Reshaping a minibinder against a bacterial FMN reductase-like protein

The target was a bacterial protein containing an NADPH-dependent FMN reductase-like domain. Its binding site consisted mostly of helices and loops, with nonpolar side chains lying among polar and charged ones.

Target sequence: MKLSIINGSPRGASGNTEKLLEHFINGFSETAGNSTEKFYLIKERPDFEKLKGVFLDAEILMIAFPLYVDAMPGSVKEFFESLEPLKNKRPDLRLMFVIQNGFPETYHNRFVERYCEKLAKRLGCIYEGSICKGGCEGLTVQPPQLVEKVFSGFHNVGKSFGETGKLSPEVLSKLARPEHLTPENMKLVIPMVNNFLWDGLLNKNGAMDKKFDKPFE

Starting binder: MSPLLRKGRRLVRIGREKFPDNAQIMDQVNLLAEAADNYADDPDSDETEYVLILGVHLAKKVLQRYGYNDF

Modelled complex:
């Protein structure tokens, strides 16, 4: 399978969306005969002519982006709107999405996921599915084990898709966890983080600020 | 006897035994103890696992601020 990928992050190759895509691609490419090509939405603004060409020519098109305050970037929305004149020109195009959010709870992504499904159907394309994940930003409080779990999850989804040609609901559900945190667990998480950060603020004149300045470089 | 749970409970012991008069360490390891107990009661939950991983990570960082690195 040939997979065309548009990284819709305003940060392009330097953001967390790129890191997630690299892990997905690595898993996808473990199956012989699979290939990828990748484009950056921010490089093609404002007219998106190259990306519209990709839409017209691709077998499978993945569009990946972060959420900011539970909304897609304005440039991604502009790109989606620019596809309207191409409605019904690609009934054979398989559209899929990657929707990532820094907040730990994946439920924040589900409104945008529904938007993406409706968009694919309105354009007359085949909706392949959406890969949704919270907890994707490198916050200073994020443990390496949780970050590596997210990367391994994207690798596994990429491998599964590469082998089967489908986004299994079970595989996507495992990646998406935790969907919600209970009020009881939020009562632990909030004070754990605040107690750590409060001491970090008190040590601001020391080396502590340097540790917070490089969360995922 | 999960390695994650063992690590969490070990850090709780360290904080309580070696730093009983340090309010920041005590606050942190007491939250970790509750996270460890919740994980022990429901170890298959991604939620209890997430909270315990975070609790272990932050407790290690707080202990390191006070010079303790013998994990």
């Amino acid at each position: 399978m040939k997979l065309s990928i548009i990284n819709g992050s305003p940060r392009g190759a330097s953001g967390n969306t790129e890191k997630l895509l690299e892990h997905f691609i690595n898993g996808f490419s473990e199956t012989a005969g699979n290939s990828t090509e990748k484009f950056y939405l921010i490089k093609e603004r404002p007219d998106f002519e190259k990306l519209k060409g990709v839409f017209l020519d691709a077998e499978i098109l993945m569009i990946a982006f972060p959420l900011y305050v539970d909304a897609m970037p304005g440039s991604v929305k502009e790109f989606f709107e620019s596809l309207e004149p191409l409605k019904n020109k690609r009934p054979d195009l398989r559209l899929m999405f990657v929707i990532q959010n820094g907040f730990p709870e994946t439920y924040h992504n589900r409104f945008v996921e529904r938007y993406c499904e409706k968009l694919a159907k309105r354009l007359g394309c085949i909706y392949e599915g959406s890969i949704c994940k919270g907890g994707c930003e490198g916050l200073t409080v994020q443990p390496p084990q949780l970050v590596e779990k997210v990367f391994s999850g994207f690798h596994n989804v990429g491998k599964s898709f590469g082998e089967t040609g489908k986004l299994s609901p079970e595989v996507l559900s495992k990646l998406a966890r935790p969907e919600h945190l209970t009020p009881e667990n939020m009562k632990l998480v909030i004070p754990m983080v605040n107690n750590f950060l409060w001491d970090g603020l008190l040590n601001k004149n020391g080396a502590m600020d340097k540790k917070f300045d490089k969360p995922f470089e | 006897m999960s390695p994650l749970l063992r690590k969490g409970r070990r850090l709780v012991r360290i904080g309580r035994e070696k730093f009983p008069d340090n309010a920041q360490i005590m606050d942190q390891v007491n939250l970790l103890a509750e996270a460890a107990d919740n994980y022990a009661d429901d170890p298959d939950s991604d939620e209890t696992e997430y909270v315990l991983i975070l609790g272990v990570h932050l407790a290690k960082k707080v202990l390191q601020r006070y010079g303790y690195n013998d994990f």

The binder had 71 residues, so every residue numbered above 100 here belongs to the target. Its second and third helices formed the starting interface. All structures and changes in binding were computed, and none was checked by experiment. In each round, a script applied swaps to the best design so far, and only improvements were carried forward.

Round 1 tried F19Y+E34D. The binder's Phe19 sat in a loop without lasting target contact, while Glu34 on helix 2 rested against the target's Leu188. The prediction placed the pair about level with the start. Tyr19 stayed uninvolved, and the shorter Asp34 still reached Leu188.

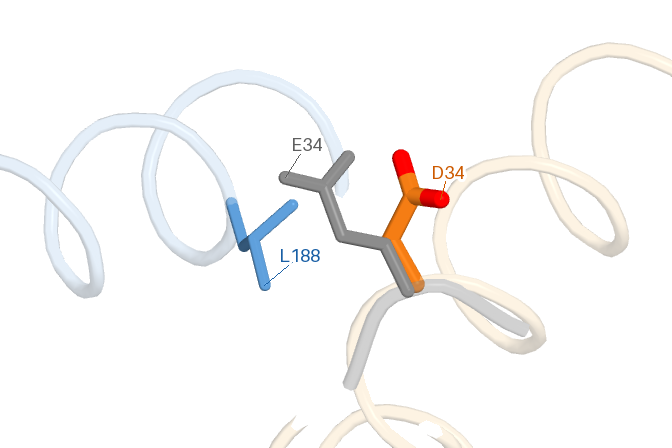
E34D beside Leu188, with the old side chain gray, the new one orange and the target residue blue. Each close-up shows one of several predicted models, with close polar atoms joined by dashes; the text counts only contacts that most of the models share.

Round 2 made L58I+R65Y on helix 3. Leu58 lay against Met192, Val193 and Phe196, while Arg65 hydrogen-bonded to Phe196's backbone and formed a salt bridge with Asp199. Predicted binding was roughly maintained. Ile58 covered the same nonpolar patch, but Tyr65 disengaged and helix 2 lost hydrogen bonds to Asn195. The contacts did not explain why this cost so little.

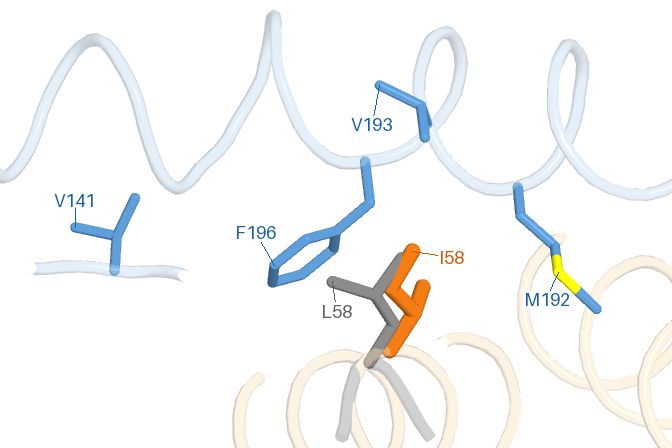
L58I with the target's Val141, Met192, Val193 and Phe196.

Round 3 brought E49V+Y66F, also on helix 3. Glu49 formed a salt bridge with Lys149, and Tyr66 had no regular partner. The binder was essentially unchanged in modelled binding. Neither new residue held the target, suggesting that the bridge was dispensable.

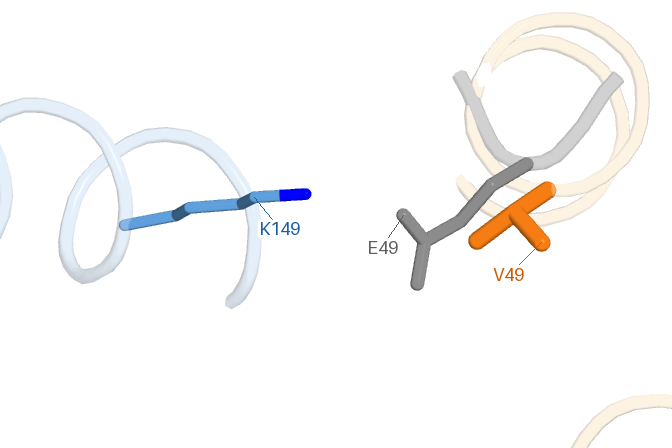
E49V near the target's Lys149.

Round 4 tested V51Q+H57I on the same helix. Val51 nestled among Asn185, Leu188, Val189 and Met192, and His57 touched Pro143. The resulting binder was predicted to grip far less firmly. It could not be placed reliably on the target. Larger, polar glutamine may have fitted poorly in valine's mostly greasy niche, though either swap could have been responsible.

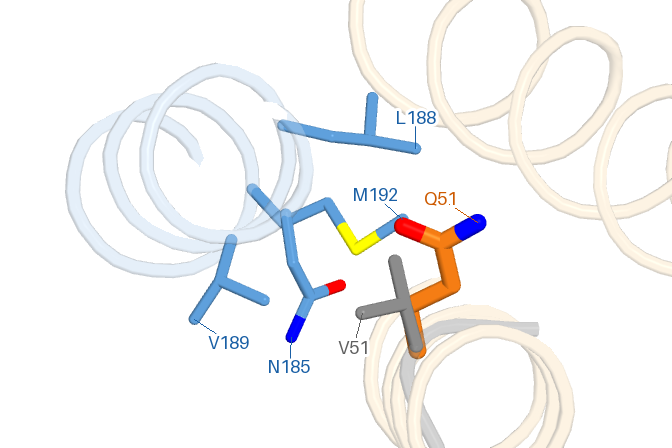
V51Q with the target's Asn185, Leu188, Val189 and Met192.

Round 5 combined D27V+K61Y. Asp27 on helix 2 grazed Asn195, and Lys61 on helix 3 leaned on Phe196. In simulations, the variant bound about as favorably as the start. Val27 took over Gln28's packing against Asn195, and tyrosine's ring apparently served Phe196 as well as lysine's hydrocarbon stem had.

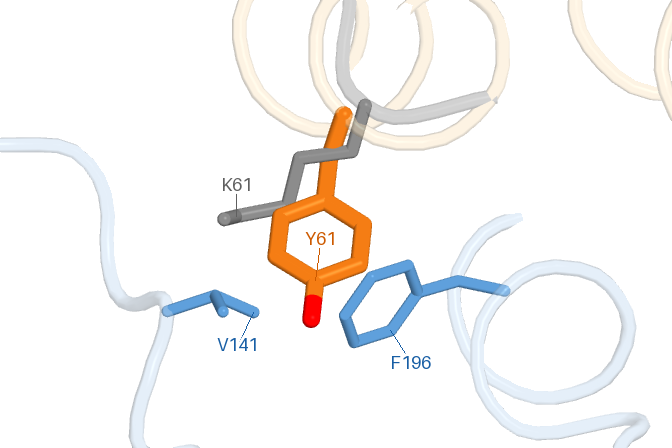
K61Y with the target's Val141 and Phe196.

Round 6 used D27S+V51S, revisiting the light touch on Asn195 and the niche beside Leu188 and Val189. The computed verdict was unfavorable. No dependable bound arrangement emerged, so lost valine packing was only a plausible explanation.

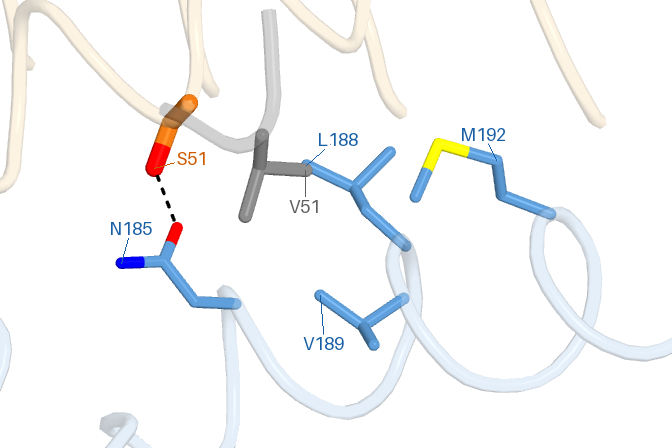
V51S with the target's Asn185, Leu188, Val189 and Met192.

Round 7 introduced E49Y+L54T on helix 3, where Glu49 paired with Lys149 and Leu54 touched Pro143 and Val189. The prediction placed this above the start, making it the best design so far. Tyr49 lay along Lys149 and hydrogen-bonded to the backbones of Leu146 and Lys149, while Thr54 met Phe216. The binder shifted, bringing helix 1 against Gln145 and Leu146 as helix 3 gave up packing on Pro143 and Leu146. This new seating may have provided the gain, but neither swap could be credited alone.

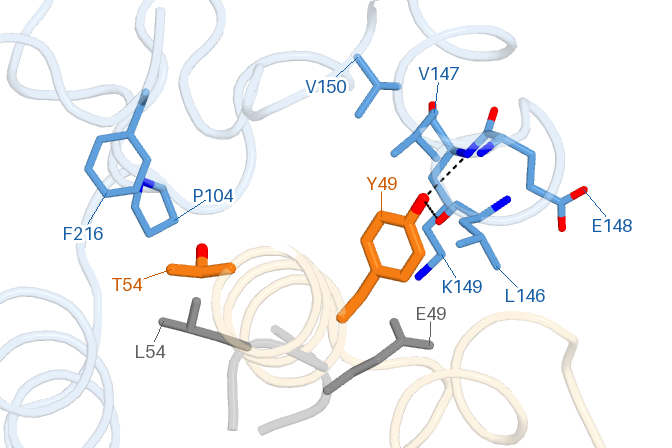
E49Y+L54T with the target's Pro104, Leu146 through Val150, and Phe216.

Round 8 added K7R+N38R. Lys7 on helix 1 rested on Leu146, and Asn38 on helix 2 only brushed Asn185 and Leu188. Predicted binding was greatly enhanced, and both swaps were kept. Arg7 stayed on Leu146, while Arg38 lay against Leu188 and hydrogen-bonded to Asn185 and Glu184's backbone. Arginine's long stem and polar tip probably suited a surface that asparagine could scarcely reach, although Arg7 may also have helped.

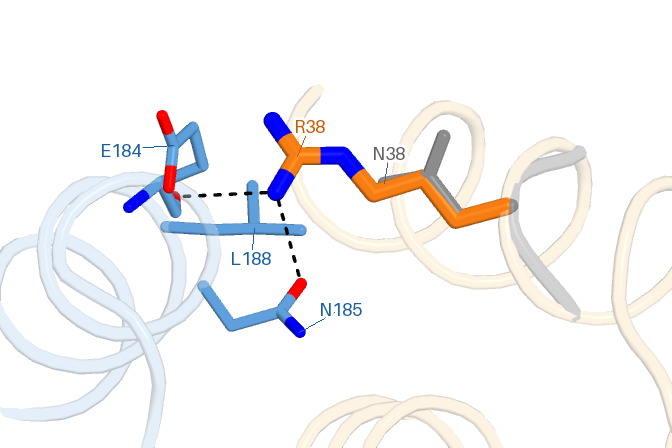
N38R with the target's Glu184, Asn185 and Leu188.

Round 9 tried R7K+Y49D, changing the arginine on Leu146 and the tyrosine bonded to the nearby target backbone. The binder was severely impaired in modelled binding. Lys7 lost its hold, Asp49 hardly reached Lys149, and the neighboring Tyr50 let go of Lys133 and Val150. Since lysine had served at position 7 earlier, losing tyrosine's reach and broad surface seemed a likely contributor.

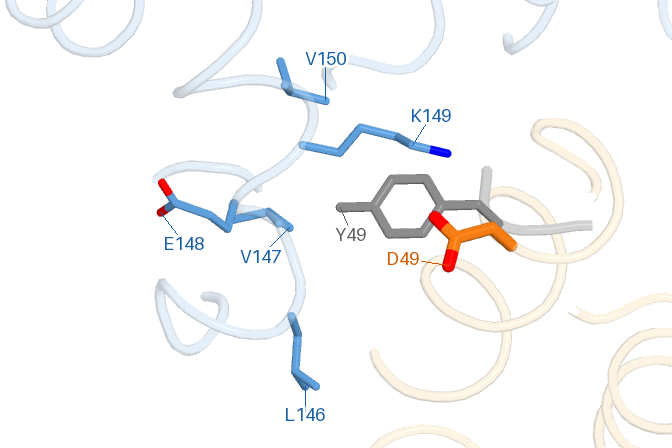
Y49D with the target's Leu146 through Val150.

Round 10 made E47Y+Y50D on helix 3. Glu47 sat against a target loop and hydrogen-bonded to Thr182 and Asn185. Tyr50 bonded to Lys133 and touched Gly135, Val150 and Pro178. The pair yielded a binder expected to hold far less firmly than the best design so far. Tyr47 kept the packing without the hydrogen bonds. Asp50 gained a salt bridge to Lys133 and touched Pro104, apparently too little to offset those bonds and the ring's lost contacts.

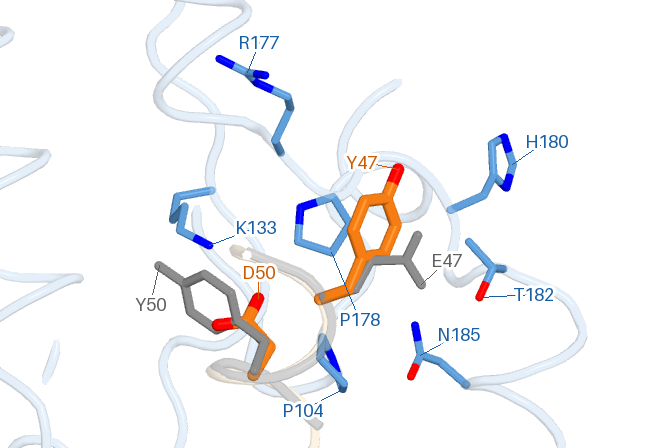
E47Y+Y50D with target residues including Pro104, Lys133, Pro178, Thr182 and Asn185.

Round 11 tested D44V+V56L. Asp44, in a loop, skimmed Lys149, and Val56 on helix 3 skimmed Gln142. The simulated variant bound much less favorably. Neither replacement engaged the target, and the binder's Pro3, Leu31 and Glu47 lost some packing. These modest changes did not readily explain so large a drop.

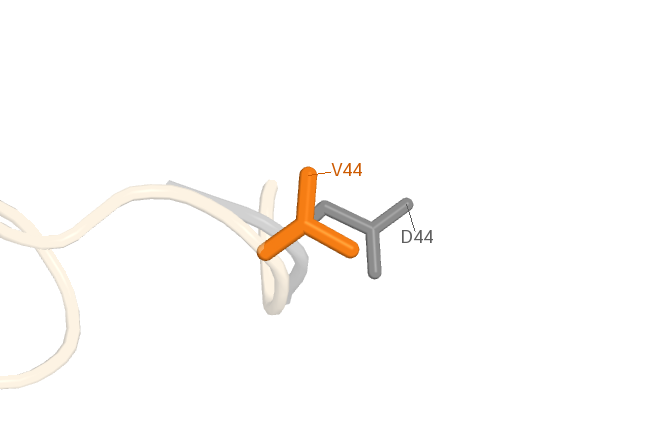
D44V, with the old binder laid onto the new pose and no target residue close enough to draw.

Round 12 combined V51S+L58T. Val51 now touched Leu181, Asn185, Leu188 and Val189, while Leu58 still covered Met192, Val193 and Phe196. The computed verdict was strongly unfavorable. The binder shifted, Ser51 hydrogen-bonded to Asn185, and Thr58 retained only Met192. Small polar side chains probably left too much of this nonpolar surface uncovered.

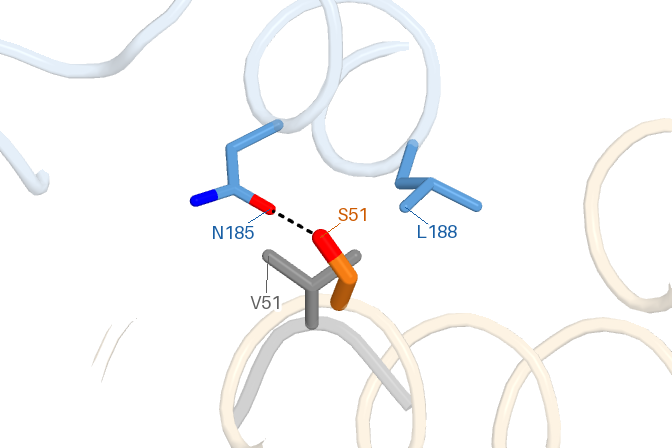
V51S with the target's Asn185 and Leu188, the old binder laid onto the new pose.

Round 13 brought H57Y+K60E on helix 3. His57 now touched Glu137 and Gly138, hydrogen-bonding to the former, and Lys60 bonded to Val141's backbone. The prediction put the pair above the best design so far, and both were kept. Tyr57 lay against the same residues without the hydrogen bond, while Glu60 bonded to Gln142. A broader ring against the loop, the new polar partner, or both may have helped.

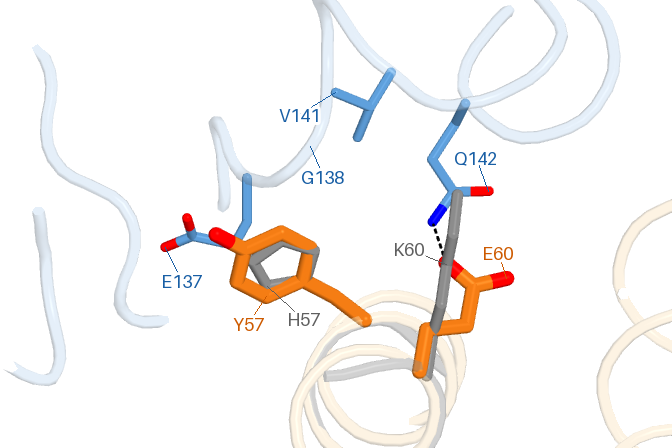
H57Y+K60E with the target's Glu137, Gly138, Val141 and Gln142.

Round 14 tried S45T+E60L. Ser45, in a loop, lightly touched Lys149, and Glu60 held Gln142. Expected binding was sharply reduced. Neither new residue kept a partner, and Tyr49 lost its bond to Lys149's backbone. Leucine's side chain cannot hydrogen-bond to Gln142, which may explain part of the loss.

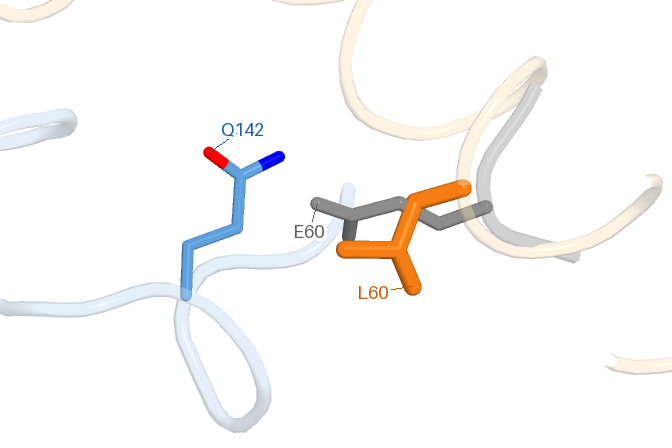
E60L near the target's Gln142.

Round 15 made E47T+R65Q. Glu47 hydrogen-bonded to Thr182 and Asn185, and Arg65 to Phe196's backbone. The binder was impaired in predicted binding. Thr47 and Gln65 touched Asn185 and Phe196 respectively, but the bonds were gone, probably for lack of reach. Replacing Arg65 had been tolerated in round 2, pointing tentatively to position 47.

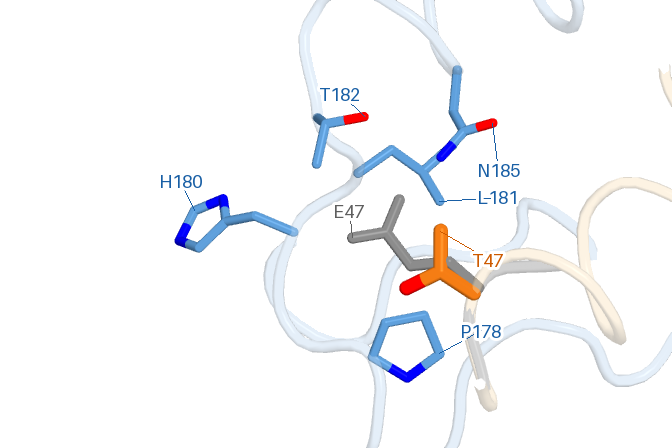
E47T with the target's Pro178, His180, Leu181, Thr182 and Asn185.

Round 16 tested R38E+Y66K. Arg38 engaged Glu184, Asn185 and Leu188, while Tyr66 grazed Asp199 and Asn205. This gave a binder predicted to grip far less firmly, and its position on the target was uncertain. Glutamate could not donate arginine's hydrogen bonds and may have been repelled by Glu184, though Lys66 could have contributed.

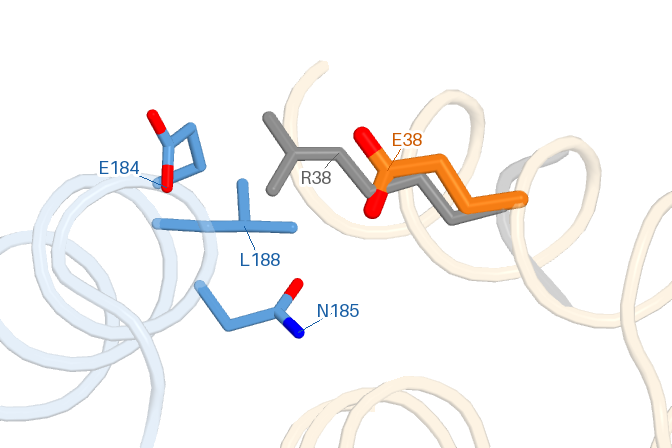
R38E with the target's Glu184, Asn185 and Leu188, the variant laid onto the earlier design's pose.

The overall best design came from round 13. It carried K7R+N38R+E49Y+L54T+H57Y+K60E and was predicted to bind far better than the start, with a confidently modelled interface.

Final binder: MSPLLRRGRRLVRIGREKFPDNAQIMDQVNLLAEAADRYADDPDSDETYYVLITGVYLAEKVLQRYGYNDF

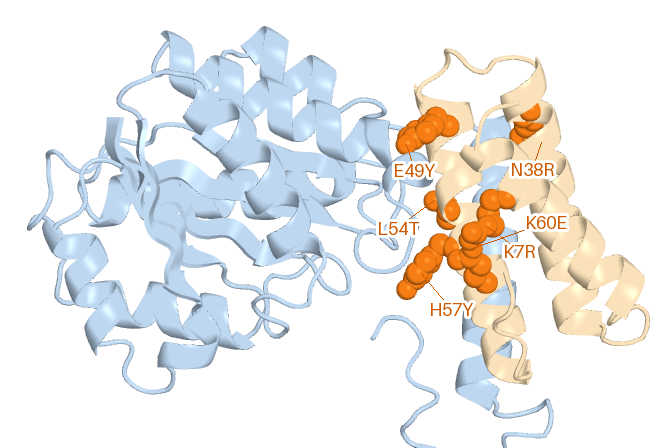
The final complex, with the target pale blue, the binder pale orange and side chains that differ from the start as orange spheres.

For this target, the predictions favored a nonpolar center on the binder: valine at 51 against Leu188 and Val189, and leucine or isoleucine at 58 against Met192, Val193 and Phe196. Around it they favored long hydrogen-bonding side chains, with Arg38 reaching Glu184 and Asn185, Glu47 reaching Thr182 and Asn185, and Glu60 reaching Gln142. Tyrosines at 49, 50 and 57 covered the surfaces around Lys149, Lys133 and Glu137, while helix 1 rested on Leu146.

Because the swaps came in pairs, each single-position preference remained an inference. The predictions argued against polar residues in the center, aspartate in place of Tyr49 or Tyr50, reversing the charge at 38, and giving up the hydrogen bonds at 47 or 60.